# Side-chain swaps in a minibinder against a DUF2490 domain-containing protein

The target is a DUF2490 domain-containing protein from Flavobacteriales.

Target sequence: MFETKNKIIKKFSTFYLILLFTSISLYAQEIEHNAWNATFFDLSLSSSETIRPDYIRLELHNRTKSFYNINDQILIRPAYNLKINEYSNISIGYTYISTNQNQGRINENNFWQQYNFSIPVKKIKYFGWIRLEQRWIKKPITSDNKFYSLKYNREYNTRIRFRAGFEFPLVDNVTKDLNFIVFNEVFMILESIYPYNFNQNWTFFGFKKRLNSKAVLLSGFQRNSIFRGGDYLHKNIWSSILFYKI

Starting binder: SMEDKLQQLTLEGMAEIARIRADKSLSEHQQDLAVAKVALRGNQAMKKATADASEDGMDDLDLAFKRLLLSYFTQQIPQARAAVKKLEAEQ

Computed backbone of the complex, before any changes:
């Protein structure tokens, strides 16, 4: 029956129109044009015979702005992952983030716990996660001081992230060599009250292509909207992620 | 359906933006402010339409999509309001 496929196409079309509306209505807010490139390495820790397989993932991210001209962020994210059942796993991990600014670097140490889901319904895989983050952030202090004395504020906050999306195969074969991917993610700071608890929103659409038995490439467009205490920074991102199974 | 209403609102908003941009009696700043107001009203209307959509007969996919959209519009409204405020201050 085509009812599920028609529902998904209609939801895609609806979301696409919404993103287009948002795009043509932008002005009076800062817009960056960025490139994100990452590699994820997966190392299985368990044999194929275990009921609950586990693995280590190491993510390395290089994020640039003005496309490739200016370094923005470097992230290193190791994580332990344990499959709970066919449709879900849990993760615990750590992220180091270093962000380049004119007055110095913002450094973040981030410990996180995550529940992930991945639910196939016929040809479509619905996926997402809920991530809870404990963030220790070292920020340079903004100063009109002519001596560039780097002083820092240290901040702690708790952030929650909700991601949901789906994956649709474009090639109808058992290996699922080419898939369309869409997701949305919302970031909220738990110590703040509405409406100031909003932190970021990410919206992605793109394609996942299997390169060989060990490698998958995910590439696409991502729009980030980041709250800055009175206005927003928008990032238009050409994003590429290489997944490599060791 | 929720999706039909959202598509209608989106197309109406884009058509209104096109009319504003074609209106040569408006300065560029006046056009920008008018478009920012369309964006704000559009996101507010779409949030309401999403929130008001009946959950009767929705499966898990429908509910997940409704939540995704509610989250999206809730975060877009402050951004649109900030754009309007900034443009009004620059008049």
């Amino acid at each position: 029956m085509f009812e599920t496929k028609n529902k998904i196409i209609k939801k895609f079309s609806t979301f696409y129109l919404i993103l287009l509306f948002t795009s043509i209505s932008l002005y009076a807010q800062e817009i960056e044009h960025n490139a994100w490139n990452a590699t994820f390495f997966d190392l299985s820790l368990s044999s194929s015979e275990t009921i609950r397989p586990d693995y280590i993932r190491l993510e390395l991210h290089n994020r640039t702005k003005s496309f490739y001209n200016i370094n923005d962020q470097i992230l290193i994210r190791p994580a332990y992952n344990l499959k709970i059942n066919e449709y879900s796993n849990i993760s615990i991990g750590y992220t180091y983030i270093s962000t380049n600014q004119n007055q110095g670097r913002i450094n973040e140490n981030n410990f996180w716990q995550q529940y992930n889901f991945s639910i196939p319904v016929k040809k479509i895989k619905y996926f997402g996660w809920i991530r809870l983050e404990q963030r220790w952030i070292k920020k340079p202090i903004t100063s009109d001081n002519k001596f560039y004395s780097l002083k820092y504020n240290r901040e702690y906050n708790t952030r929650i992230r909700f991601r949901a999306g789906f994956e649709f195969p474009l090639v109808d074969n058992v290996t699922k060599d080419l898939n369309f991917i869409v997701f949305n993610e919302v970031f909220m700071i738990l110590e703040s009250i509405y409406p100031y608890n909003f932190n970021q929103n990410w919206t992605f659409f793109g394609f996942k292509k299997r390169l060989n038995s060990k490698a998958v490439l995910l590439s696409g467009f991502q729009r980030n909207s980041i709250f800055r205490g009175g206005d927003y920074l928008h990032k238009n991102i050409w994003s590429s992620i290489l997944f490599y199974k060791i | 359906s929720m999706e039909d209403k959202l598509q209608q609102l989106t197309l109406e908003g884009m058509a209104e933006i096109a009319r504003i941009r074609a209106d040569k009696s408006l300065s560029e700043h006046q056009q920008d402010l008018a478009v920012a107001k369309v964006a704000l009203r559009g996101n507010q209307a779409m949030k309401k339409a999403t929130a008001d959509a009946s959950e009767d007969g929705m499966d898990d996919l429908d509910l997940a999509f409704k939540r995704l959209l509610l989250s999206y519009f809730t975060q877009q409204i402050p951004q649109a309001r900030a754009a309007v405020k900034k443009l009004e201050a620059e008049q």

All structures and outcomes here come from computational prediction, not measurement, and real binding may differ.

## The C-terminal half of helix 3

Round 1 swaps L to V at position 87, where the leucine rests against target A28. Relative to the incumbent, the best design so far, the variant is predicted to be an equivalent binder. V87 finds no steady partner, and binder L68 leaves target F15, so neither contact seems worth much here. Only improvements carry forward, and L87 stays.

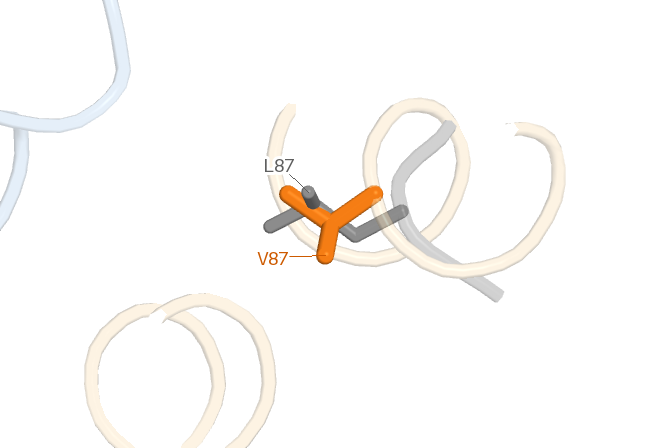
L to V at position 87, old side chain gray and new orange; target residues, otherwise blue, are too distant to appear. Only one of the repeated predictions is pictured each time, with dashes for its possible hydrogen bonds; some don't hold up in repeat predictions, and the text doesn't count them.

Round 2 tries K to Y at position 86, whose lysine only grazes target A28. The computed outcome is flat for binding. The tyrosine merely brushes target Y27, probably burying too little of its ring to matter.

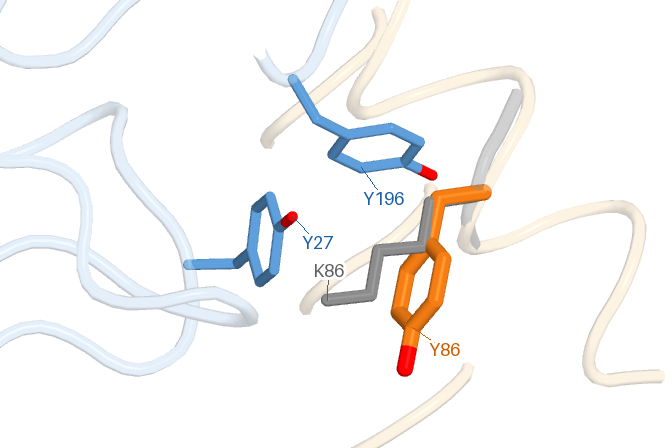
K to Y at position 86, with target Y27 and Y196.

Round 3 swaps Q to N at position 79. The glutamine lies against target Y232 and hydrogen-bonds to target S225 and, through a backbone interaction, Q29. Under this swap, the modelled interface becomes far stronger, giving a new incumbent. N79 only skims target F198 and Y232, but the pose shifts: binder L68 meets target F162, binder L69 meets target I18, and binder K86 hydrogen-bonds to target Q29. The gain likely comes from this reseating of helix 3, which buries hydrophobic surface.

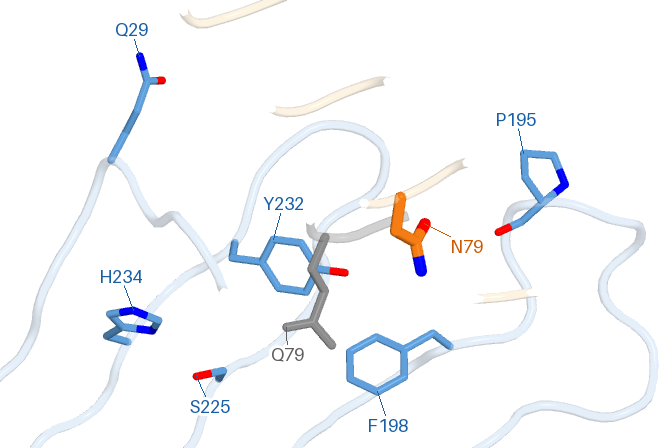
Q to N at position 79, with target Q29, F198, S225 and Y232.

## Helices 2 and 3 beside the target helix

Round 4 examines N to Q at position 43, in light contact with target F21, together with L to A at position 68, which sits against target F162. Predicted binding is greatly diminished. Q43 reaches target T22, while A68 scarcely reaches target F166, V182 and N184. The pose moves, and binder L69 and K86 lose their new contacts. Removing the leucine's bulk may unseat the helix, but the swaps cannot be judged separately.

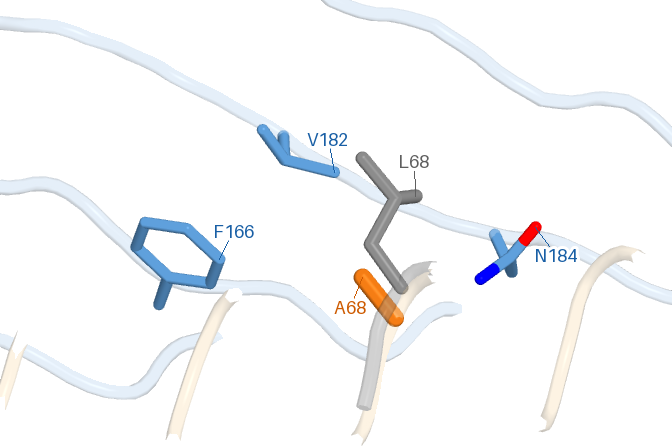
L to A at position 68, with target F166, V182 and N184.

For round 5, consider F to H at position 65, where the ring lies against target K11 and F15. This worsens predicted binding severely. H65 keeps only K11, and binder T10 and L69 both leave target I18. A polar imidazole is probably a poor match for the greasy surface along the lysine's stem.

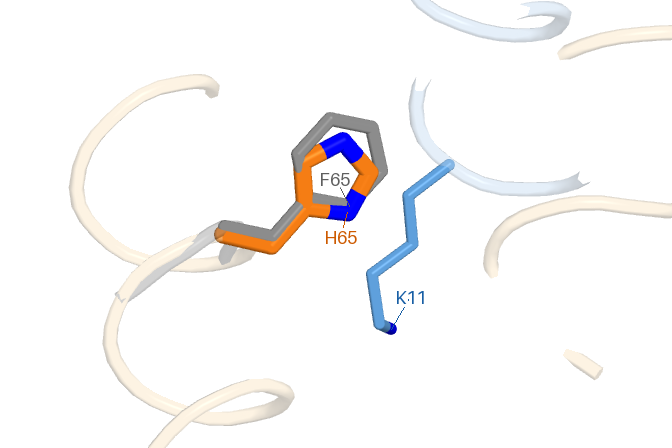
F to H at position 65, with target K11.

Round 6 swaps F to L at position 65, again replacing the ring beside target K11 and F15. Relative to the incumbent, this makes a better predicted binder, and it is kept. Like histidine, leucine retains only K11, so losing F15 cannot by itself explain round 5. The site appears to want nonpolar character, though the contacts do not show why leucine beats phenylalanine.

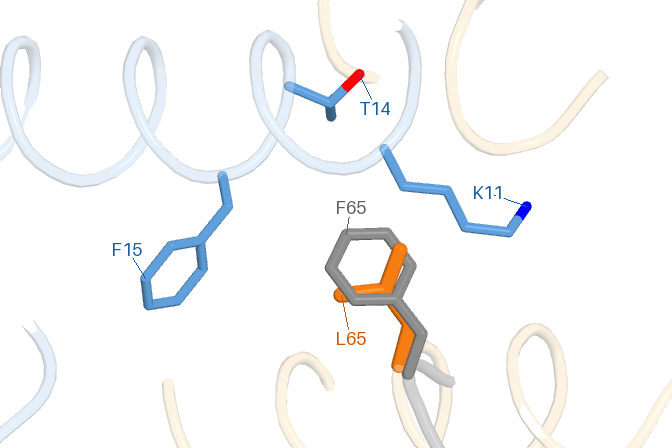
F to L at position 65, with target K11, T14 and F15.

## The edges of the interface

Round 7 tries L to F at position 87, whose leucine now leans on target Y27. The computed outcome is negative for binding. F87 still meets Y27, and binder L68 and Y72 gain some packing, but binder K86 loses its salt bridge to target D231. The bulkier ring may disturb that neighbouring charge pair.

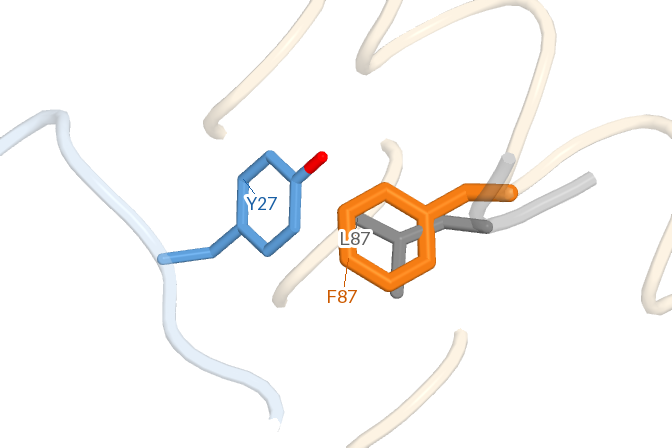
L to F at position 87, with target Y27.

Round 8 swaps E to D at position 3, where the glutamate lies along target K10, K11 and T14 and forms a salt bridge with K11. The interface is expected to become neither stronger nor weaker. D3 still touches K10 and keeps the bridge, suggesting that the shorter acid reaches far enough.

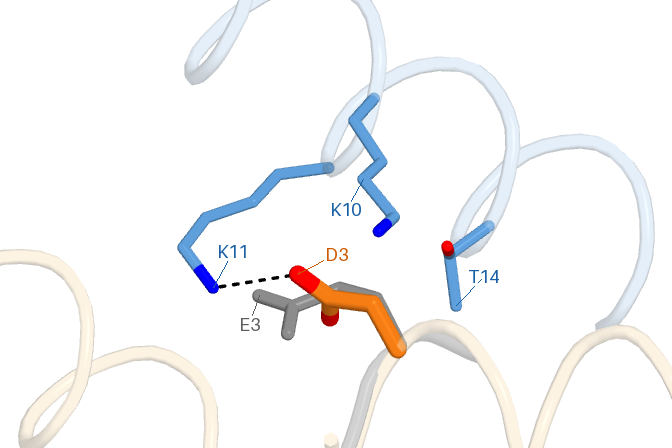
E to D at position 3, with target K10, K11 and T14.

Round 9 examines D to W at position 4 with E to G at position 90. D4 forms a salt bridge with target K10, and E90 hydrogen-bonds to target Q29. Modelled binding is essentially unaffected. Neither replacement holds a steady contact and binder K86 loses its salt bridge, while binder L6 gains target I18 and binder Q75 bonds to the backbone of target N197. These gains may compensate, or the peripheral polar pairs may be worth little in competition with water.

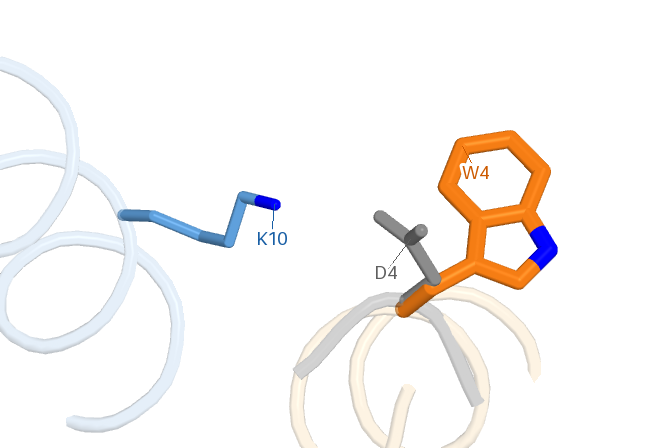
D to W at position 4, with target K10.

## Helix 1 and the middle of the interface

For round 10, consider T to S at position 10, where threonine touches target L17, I18 and F21. This tends to leave predicted binding alone. Lacking the methyl group, serine keeps only L17, but binder L6 picks up target I18, perhaps covering part of the loss.

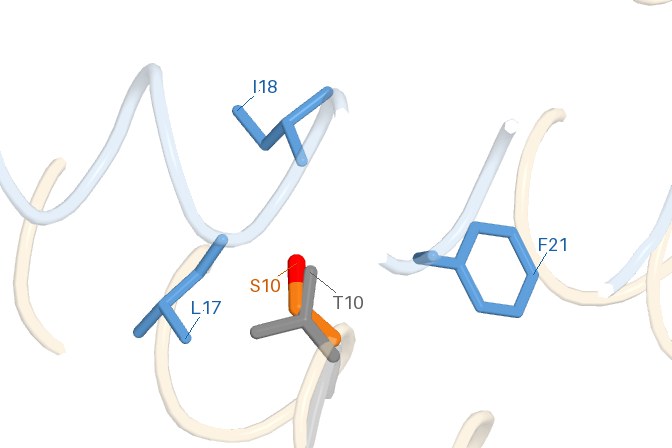
T to S at position 10, with target L17, I18 and F21.

Round 11 pairs L to V at position 6 with Q to M at position 76. L6 rests on target T14, while Q76 only brushes target T22, L26 and F198. The pair makes a better predicted binder than the incumbent, and both swaps carry forward. V6 touches target T14 and I18, and M76 settles against target F198, which binder Y72 gives up. Binder Q75 and P78 also gain target M188 and Y196, respectively. A flexible thioether plausibly suits an aromatic neighbour better than an amide does, but either swap could be responsible.

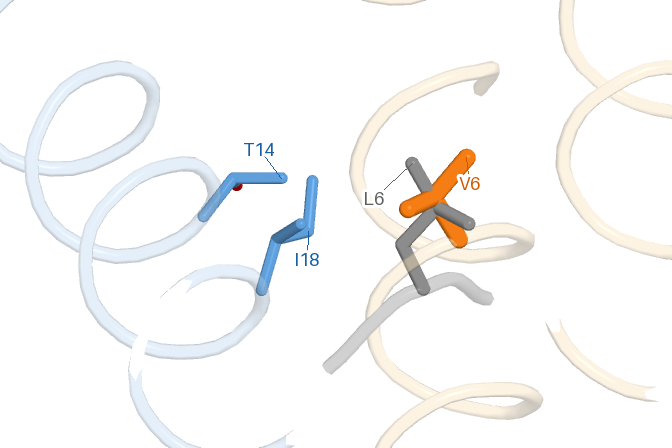
L to V at position 6, with target T14 and I18.

Round 12 swaps I to S at position 17, removing a side chain that meets target F21, I24 and S25. Against the new incumbent, the computed outcome is flat. S17 just grazes I24, and binder V35 loses target S25. The contacts do not explain why so much packing is dispensable.

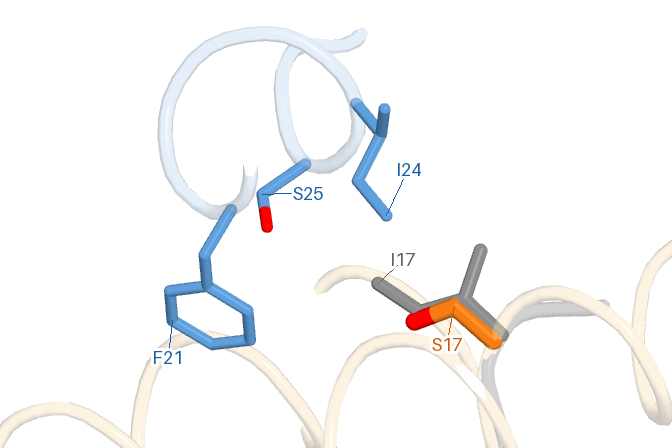
I to S at position 17, with target F21, I24 and S25.

Round 13 combines Q to A at position 7 with T to S at position 10. Q7 hydrogen-bonds to target T14 and lies against L17, while T10 touches target L17 and F21. Under these swaps, the predicted interface is about as strong as before. A7 hardly reaches its former partners, and S10 keeps only target L17. This stretch of helix 1 seems to tolerate trimming.

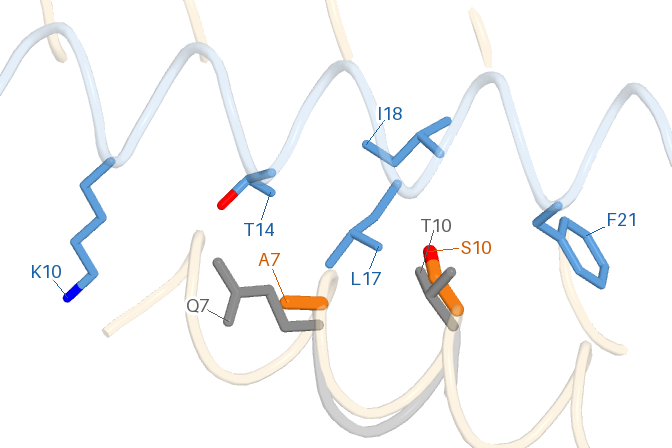
Q to A at position 7 and T to S at position 10, with target T14, L17, I18 and F21.

## Helix 3 against the target's strands and loops

Round 14 examines A to Q at position 83, just within reach of target G230, and L to W at position 87, against target Y27. Predicted binding is diminished. Q83 meets target Y232 and W87 keeps Y27. Binder N79, however, trades its packing with target F198 and F227, and its bond to the F198 backbone, for a hydrogen bond to Y232. The combined bulk may lever it out of place.

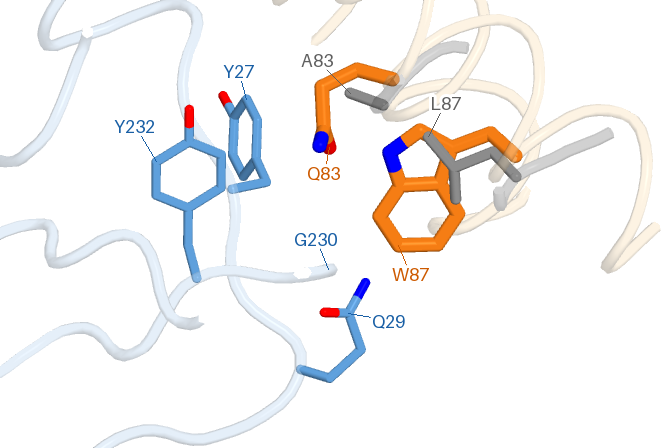
A to Q at position 83 and L to W at position 87, with target Y27, Q29, G230 and Y232.

For round 15, consider E to D at position 3 with Y to F at position 72. E3 touches target K10 and T14 and pairs with K11; Y72 sits among target I18, V186 and M188 and hydrogen-bonds to T22. Together the swaps worsen modelled binding. D3 keeps the salt bridge and bonds to target T14. F72 packs extensively but cannot bond to target T22, and binder N79 loses target Y196 and F198. Since D3 alone is neutral in an earlier background, the missing hydroxyl is the likelier cause, though it is not isolated.

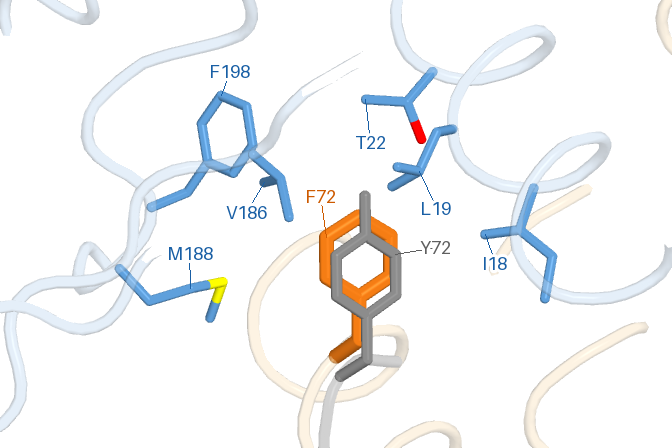
Y to F at position 72, with target I18, T22, V186, M188 and F198.

Round 16 pairs L to F at position 65 with N to M at position 79. L65 touches target K11, while N79 nestles among target Y196, F198 and F227 and bonds to the F198 backbone. Relative to the incumbent, the result is an equivalent predicted binder. F65 adds target T14 and F15, and M79 keeps Y196 and F198 without the hydrogen bond. Given round 6, methionine may be offsetting a cost of phenylalanine; either way, position 79 apparently need not be short or polar.

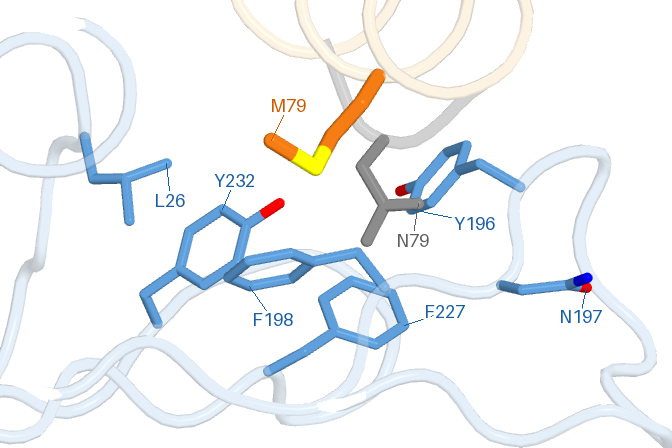
N to M at position 79, with target Y196, F198, F227 and Y232.

## The interface as a whole

The best design is the incumbent from round 11, predicted to bind far better than the start, with a confidently modelled interface. It carries V6, L65, M76 and N79.

Final binder: SMEDKVQQLTLEGMAEIARIRADKSLSEHQQDLAVAKVALRGNQAMKKATADASEDGMDDLDLALKRLLLSYFTQMIPNARAAVKKLEAEQ

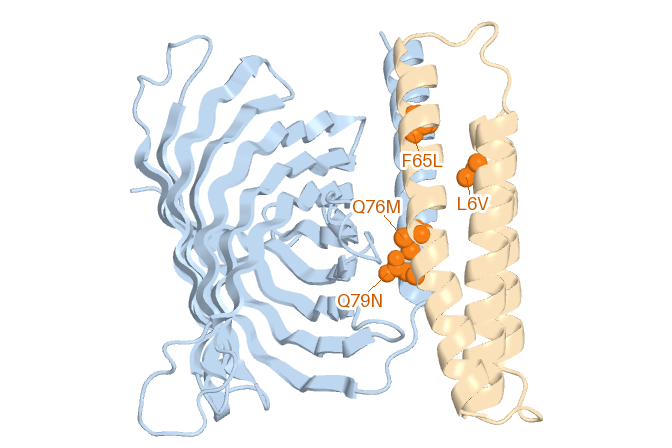
The final complex, target pale blue and binder pale orange, with side chains that differ from the start as orange spheres.

The predictions favor a binder that leans on helix 3. They prefer a nonpolar residue at 65, with leucine ahead in direct comparison, and asparagine over glutamine at 79, where methionine may also serve. Paired swaps suggest leucine at 68 for target F15 and F162, a tyrosine at 72 that can bond to target T22, and methionine at 76 against target F198, alongside valine at 6.

Helix 1 follows the hydrophobic face of the target helix but tolerates smaller residues at 7, 10 and 17. Binder acids pair with target K7, K10 and K11, although the one at position 4 appears dispensable. The predictions disfavor histidine at 65, alanine at 68 combined with glutamine at 43, and bulky aromatics at 87, where a bigger ring finds no new partner and may cost its neighbours theirs.